Changes to a minibinder against a Streptomyces carrier domain

The target was a carrier domain-containing protein from Streptomyces.

Target sequence: MRTYTAADFQKNVDACVGVDDAVVFDESNLEVEFTDLGLDSLAVYELFTRLEEDLGFPIPDEDIDNLKTLGAVLKYVEGRLAEAR

Starting binder: NIIREIFEILIELAREVERARKRGDKKELKKLLRELFEFSRELKRMADELREEGDDDEDIEVIEFARRLVLEQIRIVRKALNNQ

Backbone model:
Amino acid sequence: MRTYTAADFQKNVDACVGVDDAVVFDESNLEVEFTDLGLDSLAVYELFTRLEEDLGFPIPDEDIDNLKTLGAVLKYVEGRLAEAR
Amino acid sequence: NIIREIFEILIELAREVERARKRGDKKELKKLLRELFEFSRELKRMADELREEGDDDEDIEVIEFARRLVLEQIRIVRKALNNQ
Repeated sequence: MRTYTAADFQKNVDACVGVDDAVVFDESNLEVEFTDLGLDSLAVYELFTRLEEDLGFPIPDEDIDNLKTLGAVLKYVEGRLAEAR
Repeated sequence: NIIREIFEILIELAREVERARKRGDKKELKKLLRELFEFSRELKRMADELREEGDDDEDIEVIEFARRLVLEQIRIVRKALNNQ
């Protein structure tokens, strides 16, 4: 079973955004909404599409629409991984 | 005209999505998903350039509308890939 971390998410963010649009996650912005960090809905959908590839299971669009911060994503993923055990 | 070209591309992508969806062609659906994300980023660059130039708010609004339609296609493709 695999633990999913903020560093794992950051790799996908770096792959999806250009140098001028870079977002770096740390303790201070885990609860800041993606849109307030400059990530629009389409960037968010691309990030979640890459996340699904990393995890090996789909994330319903309804859940994507409700997961607005990295903190929420990490909690959600941990719950999904615990279900798979 | 750039607006016409945007919608010609979008209509063709939507037709390709529909054909791939009906055939259950997951390889083509994955290719289209990448193309849709790339097109969305291109549209964002275009809208941002217009904003920086202080240009036509009507064109910016139309481009942002096109981006919402791209998102709709992305959702269709994702559902097709996840519902096999």

All structures and binding effects described here come from computation, not experiment.

The first design was R67→K + L71→Y, both in the binder's third helix. R67 had formed a salt bridge with target D40 and rested against L42, while L71 lay against target L42 and Y45. Computed binding went down. Both replacements kept those partners, and binder I74 reached target Y45, but binder N82 left target P58. The bulkier tyrosine may have shifted the helix.

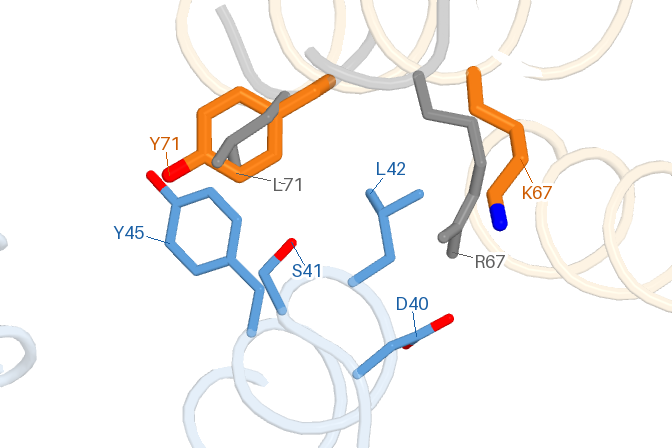
L71→Y and R67→K beside target D40, L42 and Y45, with old side chains gray, new ones orange and target residues blue. In every panel, a dashed line is a polar contact in that particular model; the discussion ignores those that don't recur across predictions.

Next, from the starting binder, came K44→A + R75→Q + N82→F. K44, in helix 2, had grazed target D40. In helix 3, R75 had leaned on and hydrogen-bonded to target Y45 and paired with D65, and N82 had touched target P58. The set was predicted to be damaging. Q75 kept both Y45 interactions, F82 met target E52 and P58, and A44 touched nothing consistently. Removing two positive charges opposite an acidic surface may have contributed.

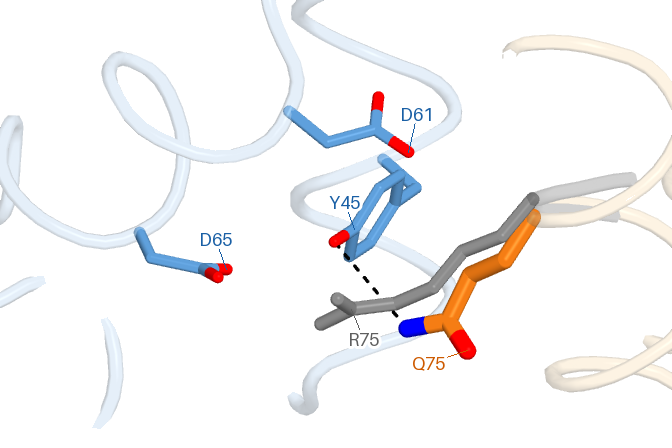
R75→Q near target Y45, D61 and D65.

In F37→S + I74→R + N82→Y, the helix 2 phenylalanine had covered target Y45, E46 and T49, I74 had brushed target L42, and N82 had met P58. Computed binding fell sharply, leaving no reliable binding position. Serine could hardly have filled the space left by the ring, though the other changes may have shared the blame.

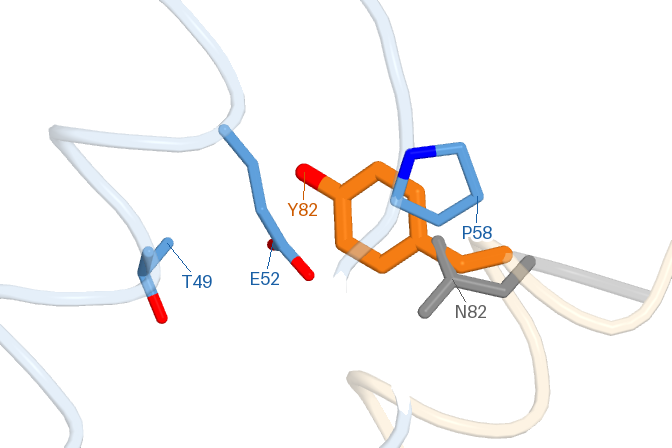
N82→Y overlaid on the earlier pose, with target T49, E52 and P58.

L71→F + R75→T replaced the leucine against target L42 and Y45 and the arginine holding Y45 and D65. This lowered computed binding. F71 kept its partners, but T75 made no lasting contact. Binder R34 found target E53, while binder S40 slipped off target L42. Threonine was probably too short to cover Y45, and a ring at 71 again brought no new partner.

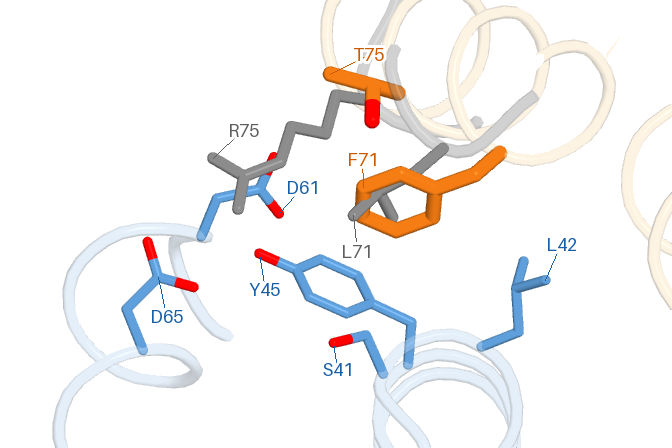
L71→F and R75→T with target L42, Y45 and D65.

F37→L + L71→I + I74→L exchanged three hydrophobic residues: F37 on target Y45, E46 and T49, L71 on L42 and Y45, and I74 at the edge of L42. The prediction was severely damaging, with no dependable docking. All three stayed oily, which suggested that shape mattered here as well as hydrophobicity.

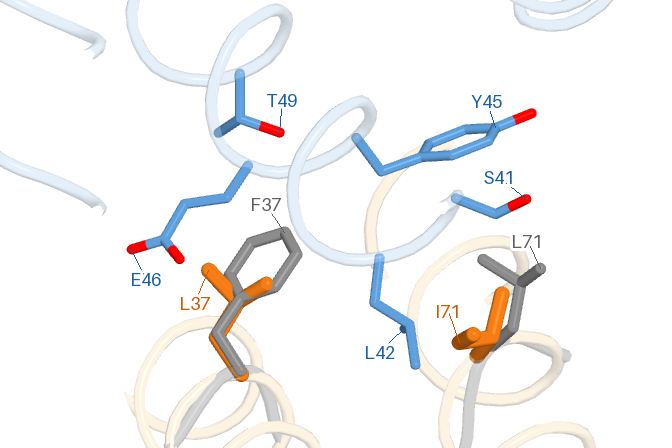
F37→L and L71→I placed on the earlier pose, near target L42, Y45 and T49.

S40→Y + R67→L + R78→Y followed. Binder S40, in helix 2, had touched target L42, and R67 had held target D40 and L42. R78, in helix 3, had lain along target Y45, hydrogen-bonded to T49 and the I59 backbone, and formed salt bridges with E52 and D61. Computed binding dropped steeply, and the complex could not be placed with confidence. Neither leucine nor tyrosine can form a salt bridge, a likely part of the cost.

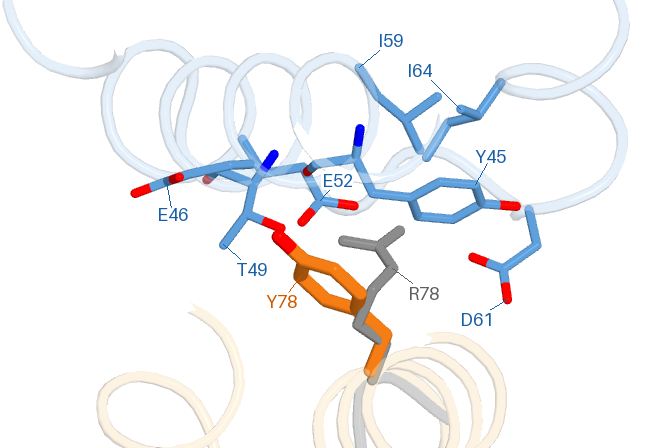
R78→Y superimposed on the earlier pose, among target Y45, T49, E52 and D61.

F37→T + S40→G + R78→Q altered the ring over target Y45, the serine beside L42 and the arginine between E52 and D61. Computed binding went far down, with no credible pose. Glutamine can hydrogen-bond but lacks arginine's reach and charge, and glycine may also have loosened helix 2.

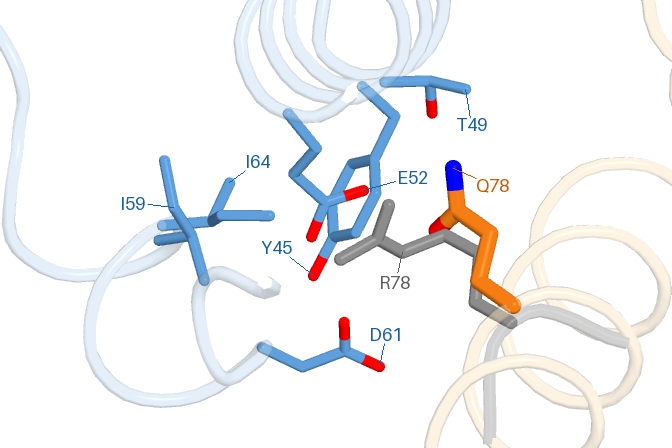
R78→Q set on the earlier pose, with target T49, E52, I59 and D61.

With L33→Y + S40→A + L71→T, the original residues had skimmed target T49 from helix 2, touched L42, and covered L42 and Y45, respectively. The combination was predicted to be damaging. Y33 hydrogen-bonded to target T49, A40 stayed on L42 and binder I74 reached Y45, but T71 only brushed target S41 and L42. Binder R75 lost its bridge to D65, R78 its bond to T49, and N82 its contact with P58. A small polar residue at 71 probably left helix 3 poorly seated.

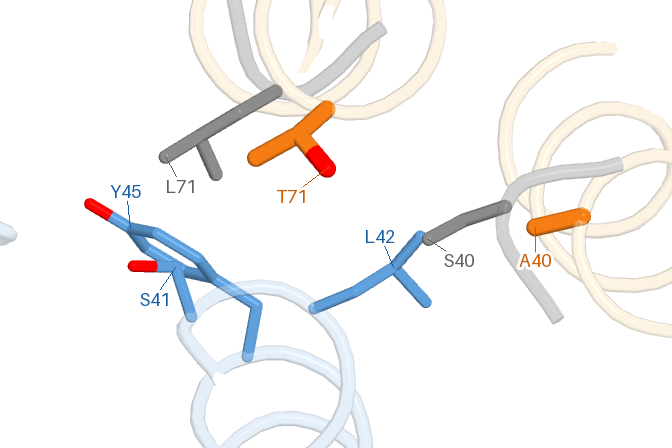
L71→T and S40→A beside target S41, L42 and Y45.

The design F37→D + R67→A + L71→S changed both hydrophobic residues on target Y45 and the arginine paired with target D40. A large fall in computed binding followed, and no trustworthy complex emerged. The design had less oily surface, and aspartate would have put a negative charge near target E46, so several causes were plausible.

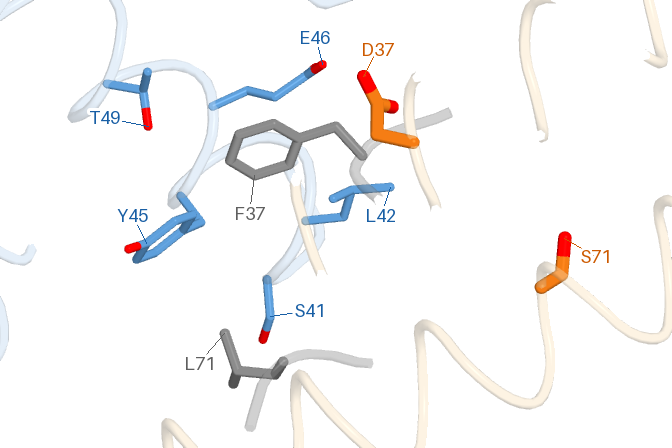
F37→D and L71→S with target L42, Y45 and E46.

V70→I + R75→L lay within helix 3, where V70 had made no regular contact and R75 had engaged target Y45 and D65. Computed binding went up, and this became the best design so far. I70 just reached target L42, and L75 rested on Y45 without the hydrogen bond or salt bridge. Those polar links were evidently dispensable. Leucine may have suited the tyrosine ring better than glutamine or threonine had, although the gain could also have come from I70.

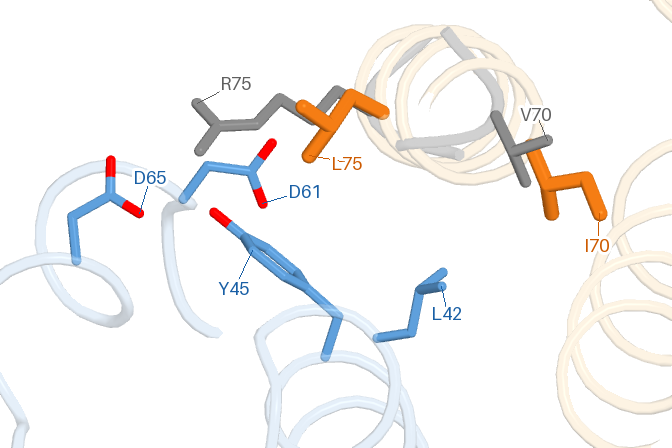
R75→L and V70→I near target L42, Y45 and D65.

On that new background, F37→L + R78→M replaced the ring across target Y45, E46 and T49 and the arginine linking T49, E52, I59 and D61. It was predicted to be highly damaging, and the binder's placement became uncertain. Methionine is long and flexible but presumably could not stand in for that polar network, while leucine offered less surface than phenylalanine.

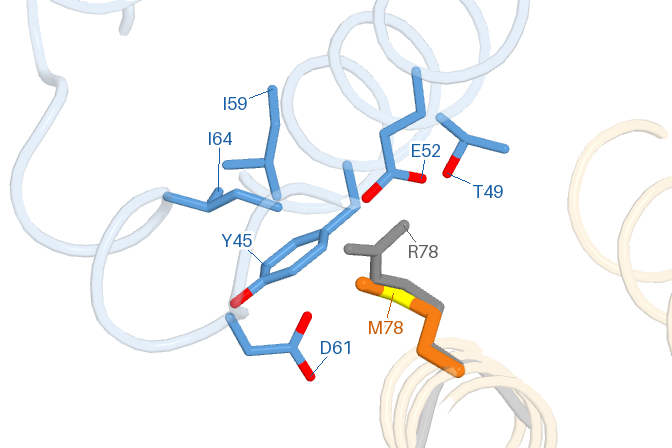
R78→M modelled on the earlier pose, with target Y45, T49, E52 and D61.

S40→Q + R67→I + K79→M involved the serine on target L42, the arginine on target D40 and L42, and a helix 3 lysine with no regular partner. Computed binding plunged, with no convincing pose. Since F37 and R78 were intact, losing the D40 salt bridge or crowding L42 with glutamine seemed the likeliest causes.

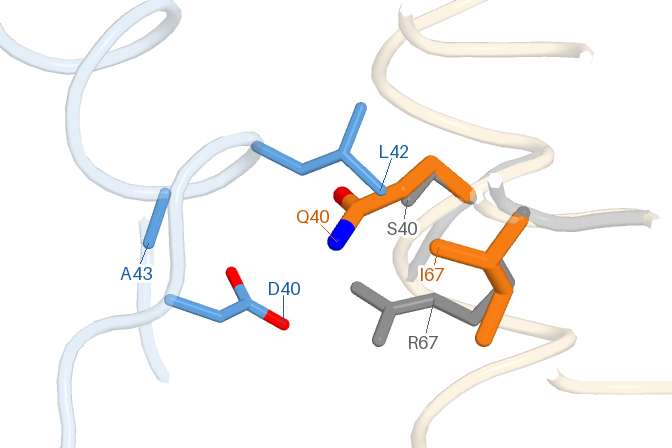
R67→I and S40→Q overlaid on the earlier pose, beside target D40 and L42.

L43→S + E52→R changed two residues in the binder's helix 2, neither in sustained contact with the target. The pair was predicted to be advantageous and was carried forward. The new residues made no lasting contacts either, so contacts did not explain the gain. Swapping a negative charge for a positive one may have suited the acidic target.

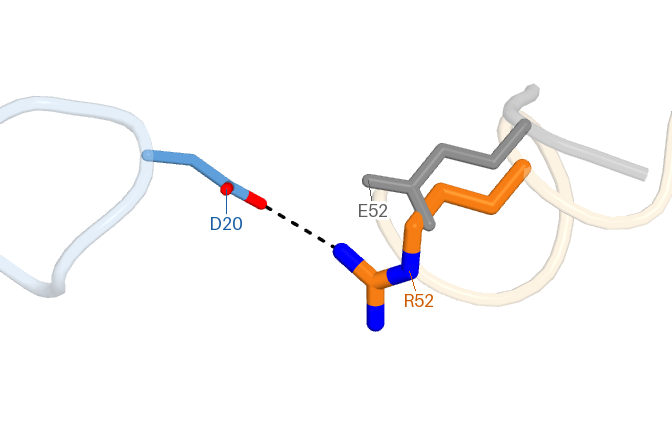
Binder E52→R with target D20.

Then came S40→A + L71→I + R78→A, at two residues touching target L42 and the arginine spanning Y45, T49, E52, I59 and D61. Computed binding declined greatly, and no reliable arrangement was found. Alanine could reach little of what R78 had held, though the branched isoleucine may also have fitted badly.

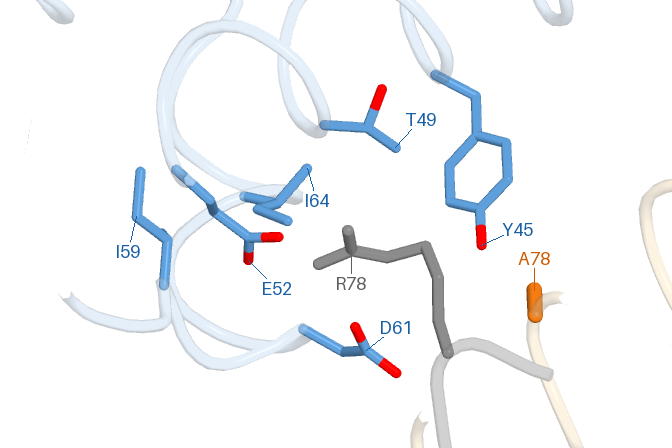
R78→A facing target Y45, T49, E52 and D61.

In the best design so far, binder K44 now paired with target D21, L75 lay on Y45, and R78 retained its network. K44→H + L75→H + R78→Y changed all three and was predicted to be very damaging, leaving the docking unresolved. Histidine is mostly neutral, so the design probably gave up charge pairing at both ends of the interface.

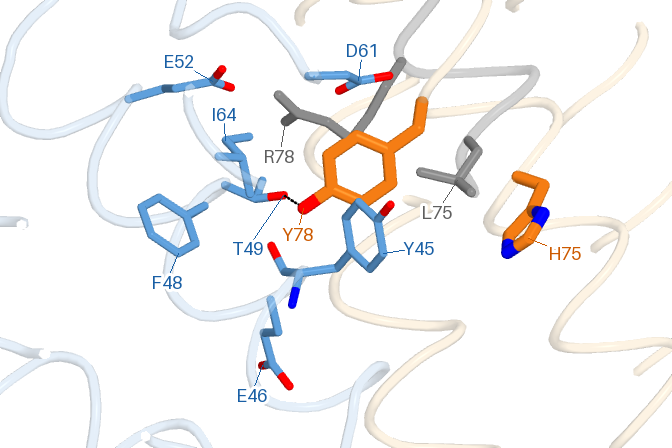
R78→Y and L75→H with target Y45, T49, E52 and D61.

R78→S + N82→M took the same arginine together with an asparagine that by now only skimmed target E52, P58 and I59. Computed binding went down heavily, again without a dependable pose. Because N82 had contributed so little contact, the loss of R78 was the more likely cause.

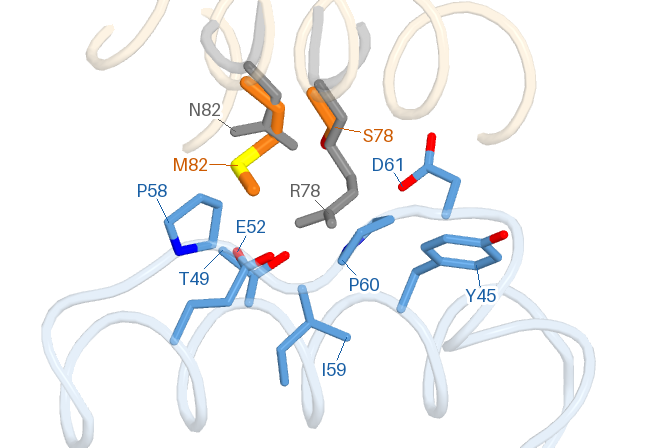
R78→S and N82→M placed on the earlier pose, near target E52, P58 and D61.

For R34→K + D48→N + L81→I, neither R34 in helix 2 nor L81 in helix 3 had a regular partner, while D48, in helix 2, sat close to the like-charged target D21. Computed binding rose, making this the best design so far. N48 hydrogen-bonded to D21, K34 grazed target E53, and I81 stayed clear. Binder R41 also met target C16, and K44 formed a salt bridge with target D40. Turning a repulsion into a hydrogen bond was the most plausible explanation.

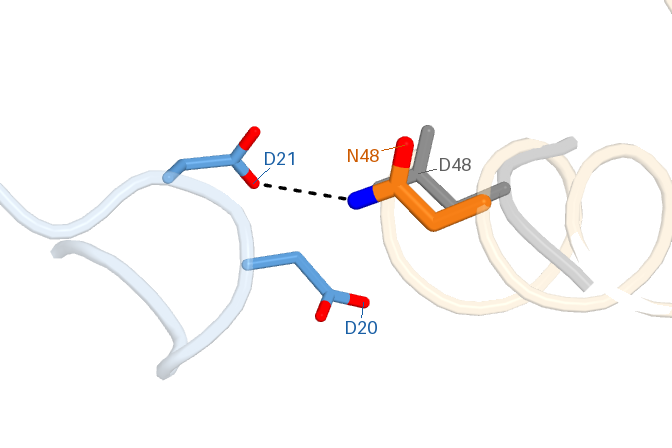
D48→N beside target D20 and D21.

N48→A + Q84→L replaced that partner of target D21 and the binder's terminal glutamine, which had brushed target P60 and D61. The changes were predicted to be damaging. Neither new residue held a contact, and binder K44 lost its bridge to target D40. Alanine is also uncharged, so asparagine's hydrogen bond probably mattered beyond simply removing the acid.

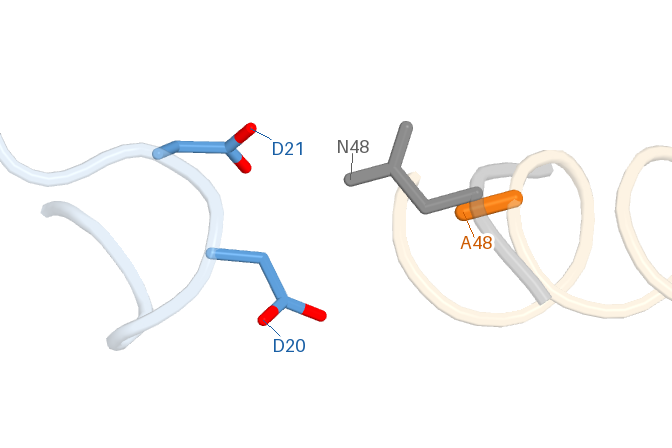
N48→A with target D20 and D21.

In R23→Q + I70→M + K79→A, R23 in helix 1 had no target partner, I70 now rested on target L42, and K79 lightly touched target D61. The set was predicted to be tolerated, with computed binding about level, and was not kept. M70 only grazed L42, and Q23 and A79 made no lasting contact, suggesting some latitude at these positions.

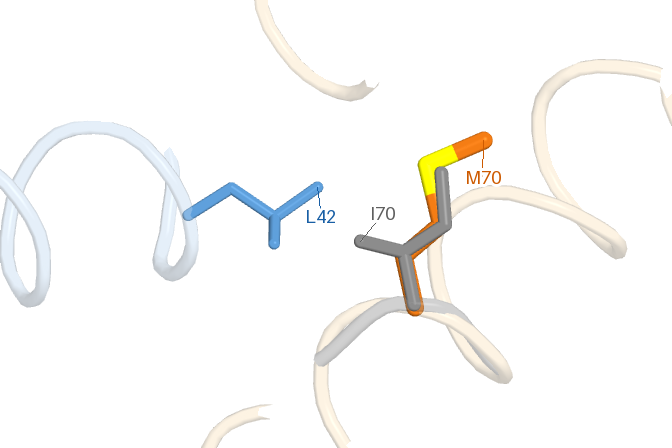
I70→M next to target L42.

The best design overall carried R34→K + L43→S + D48→N + E52→R + V70→I + R75→L + L81→I, and its computed binding was far above that of the starting binder. Its interface was confidently predicted and included a salt bridge from binder R52 to target D20.

Final binder: NIIREIFEILIELAREVERARKRGDKKELKKLLKELFEFSRESKRMANELRREGDDDEDIEVIEFARRLILEQILIVRKAINNQ

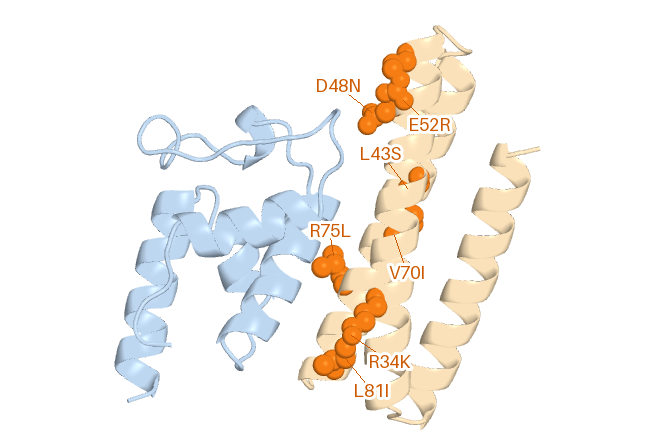
The final complex, with the target pale blue, the binder pale orange and side chains differing from the start as orange spheres.

For this target, the predictions favored hydrophobic cover over L42 and Y45, supplied by binder F37, L71 and L75, with isoleucine or methionine at 70 and a small serine at 40. Around that patch they favored partners for the target's acids: R78 for E52 and D61, R67 and K44 for D40, R41 for E46, R52 for D20, and a neutral hydrogen-bonding N48 for D21.

The changes they disfavored most were replacing F37 or R78 and removing the charge at 67. Every design that did so lost a reliable pose, although none of these changes was tried alone. The predictions also argued against aromatic, β-branched or small polar residues at 71, and against an acid at 48 facing target D21.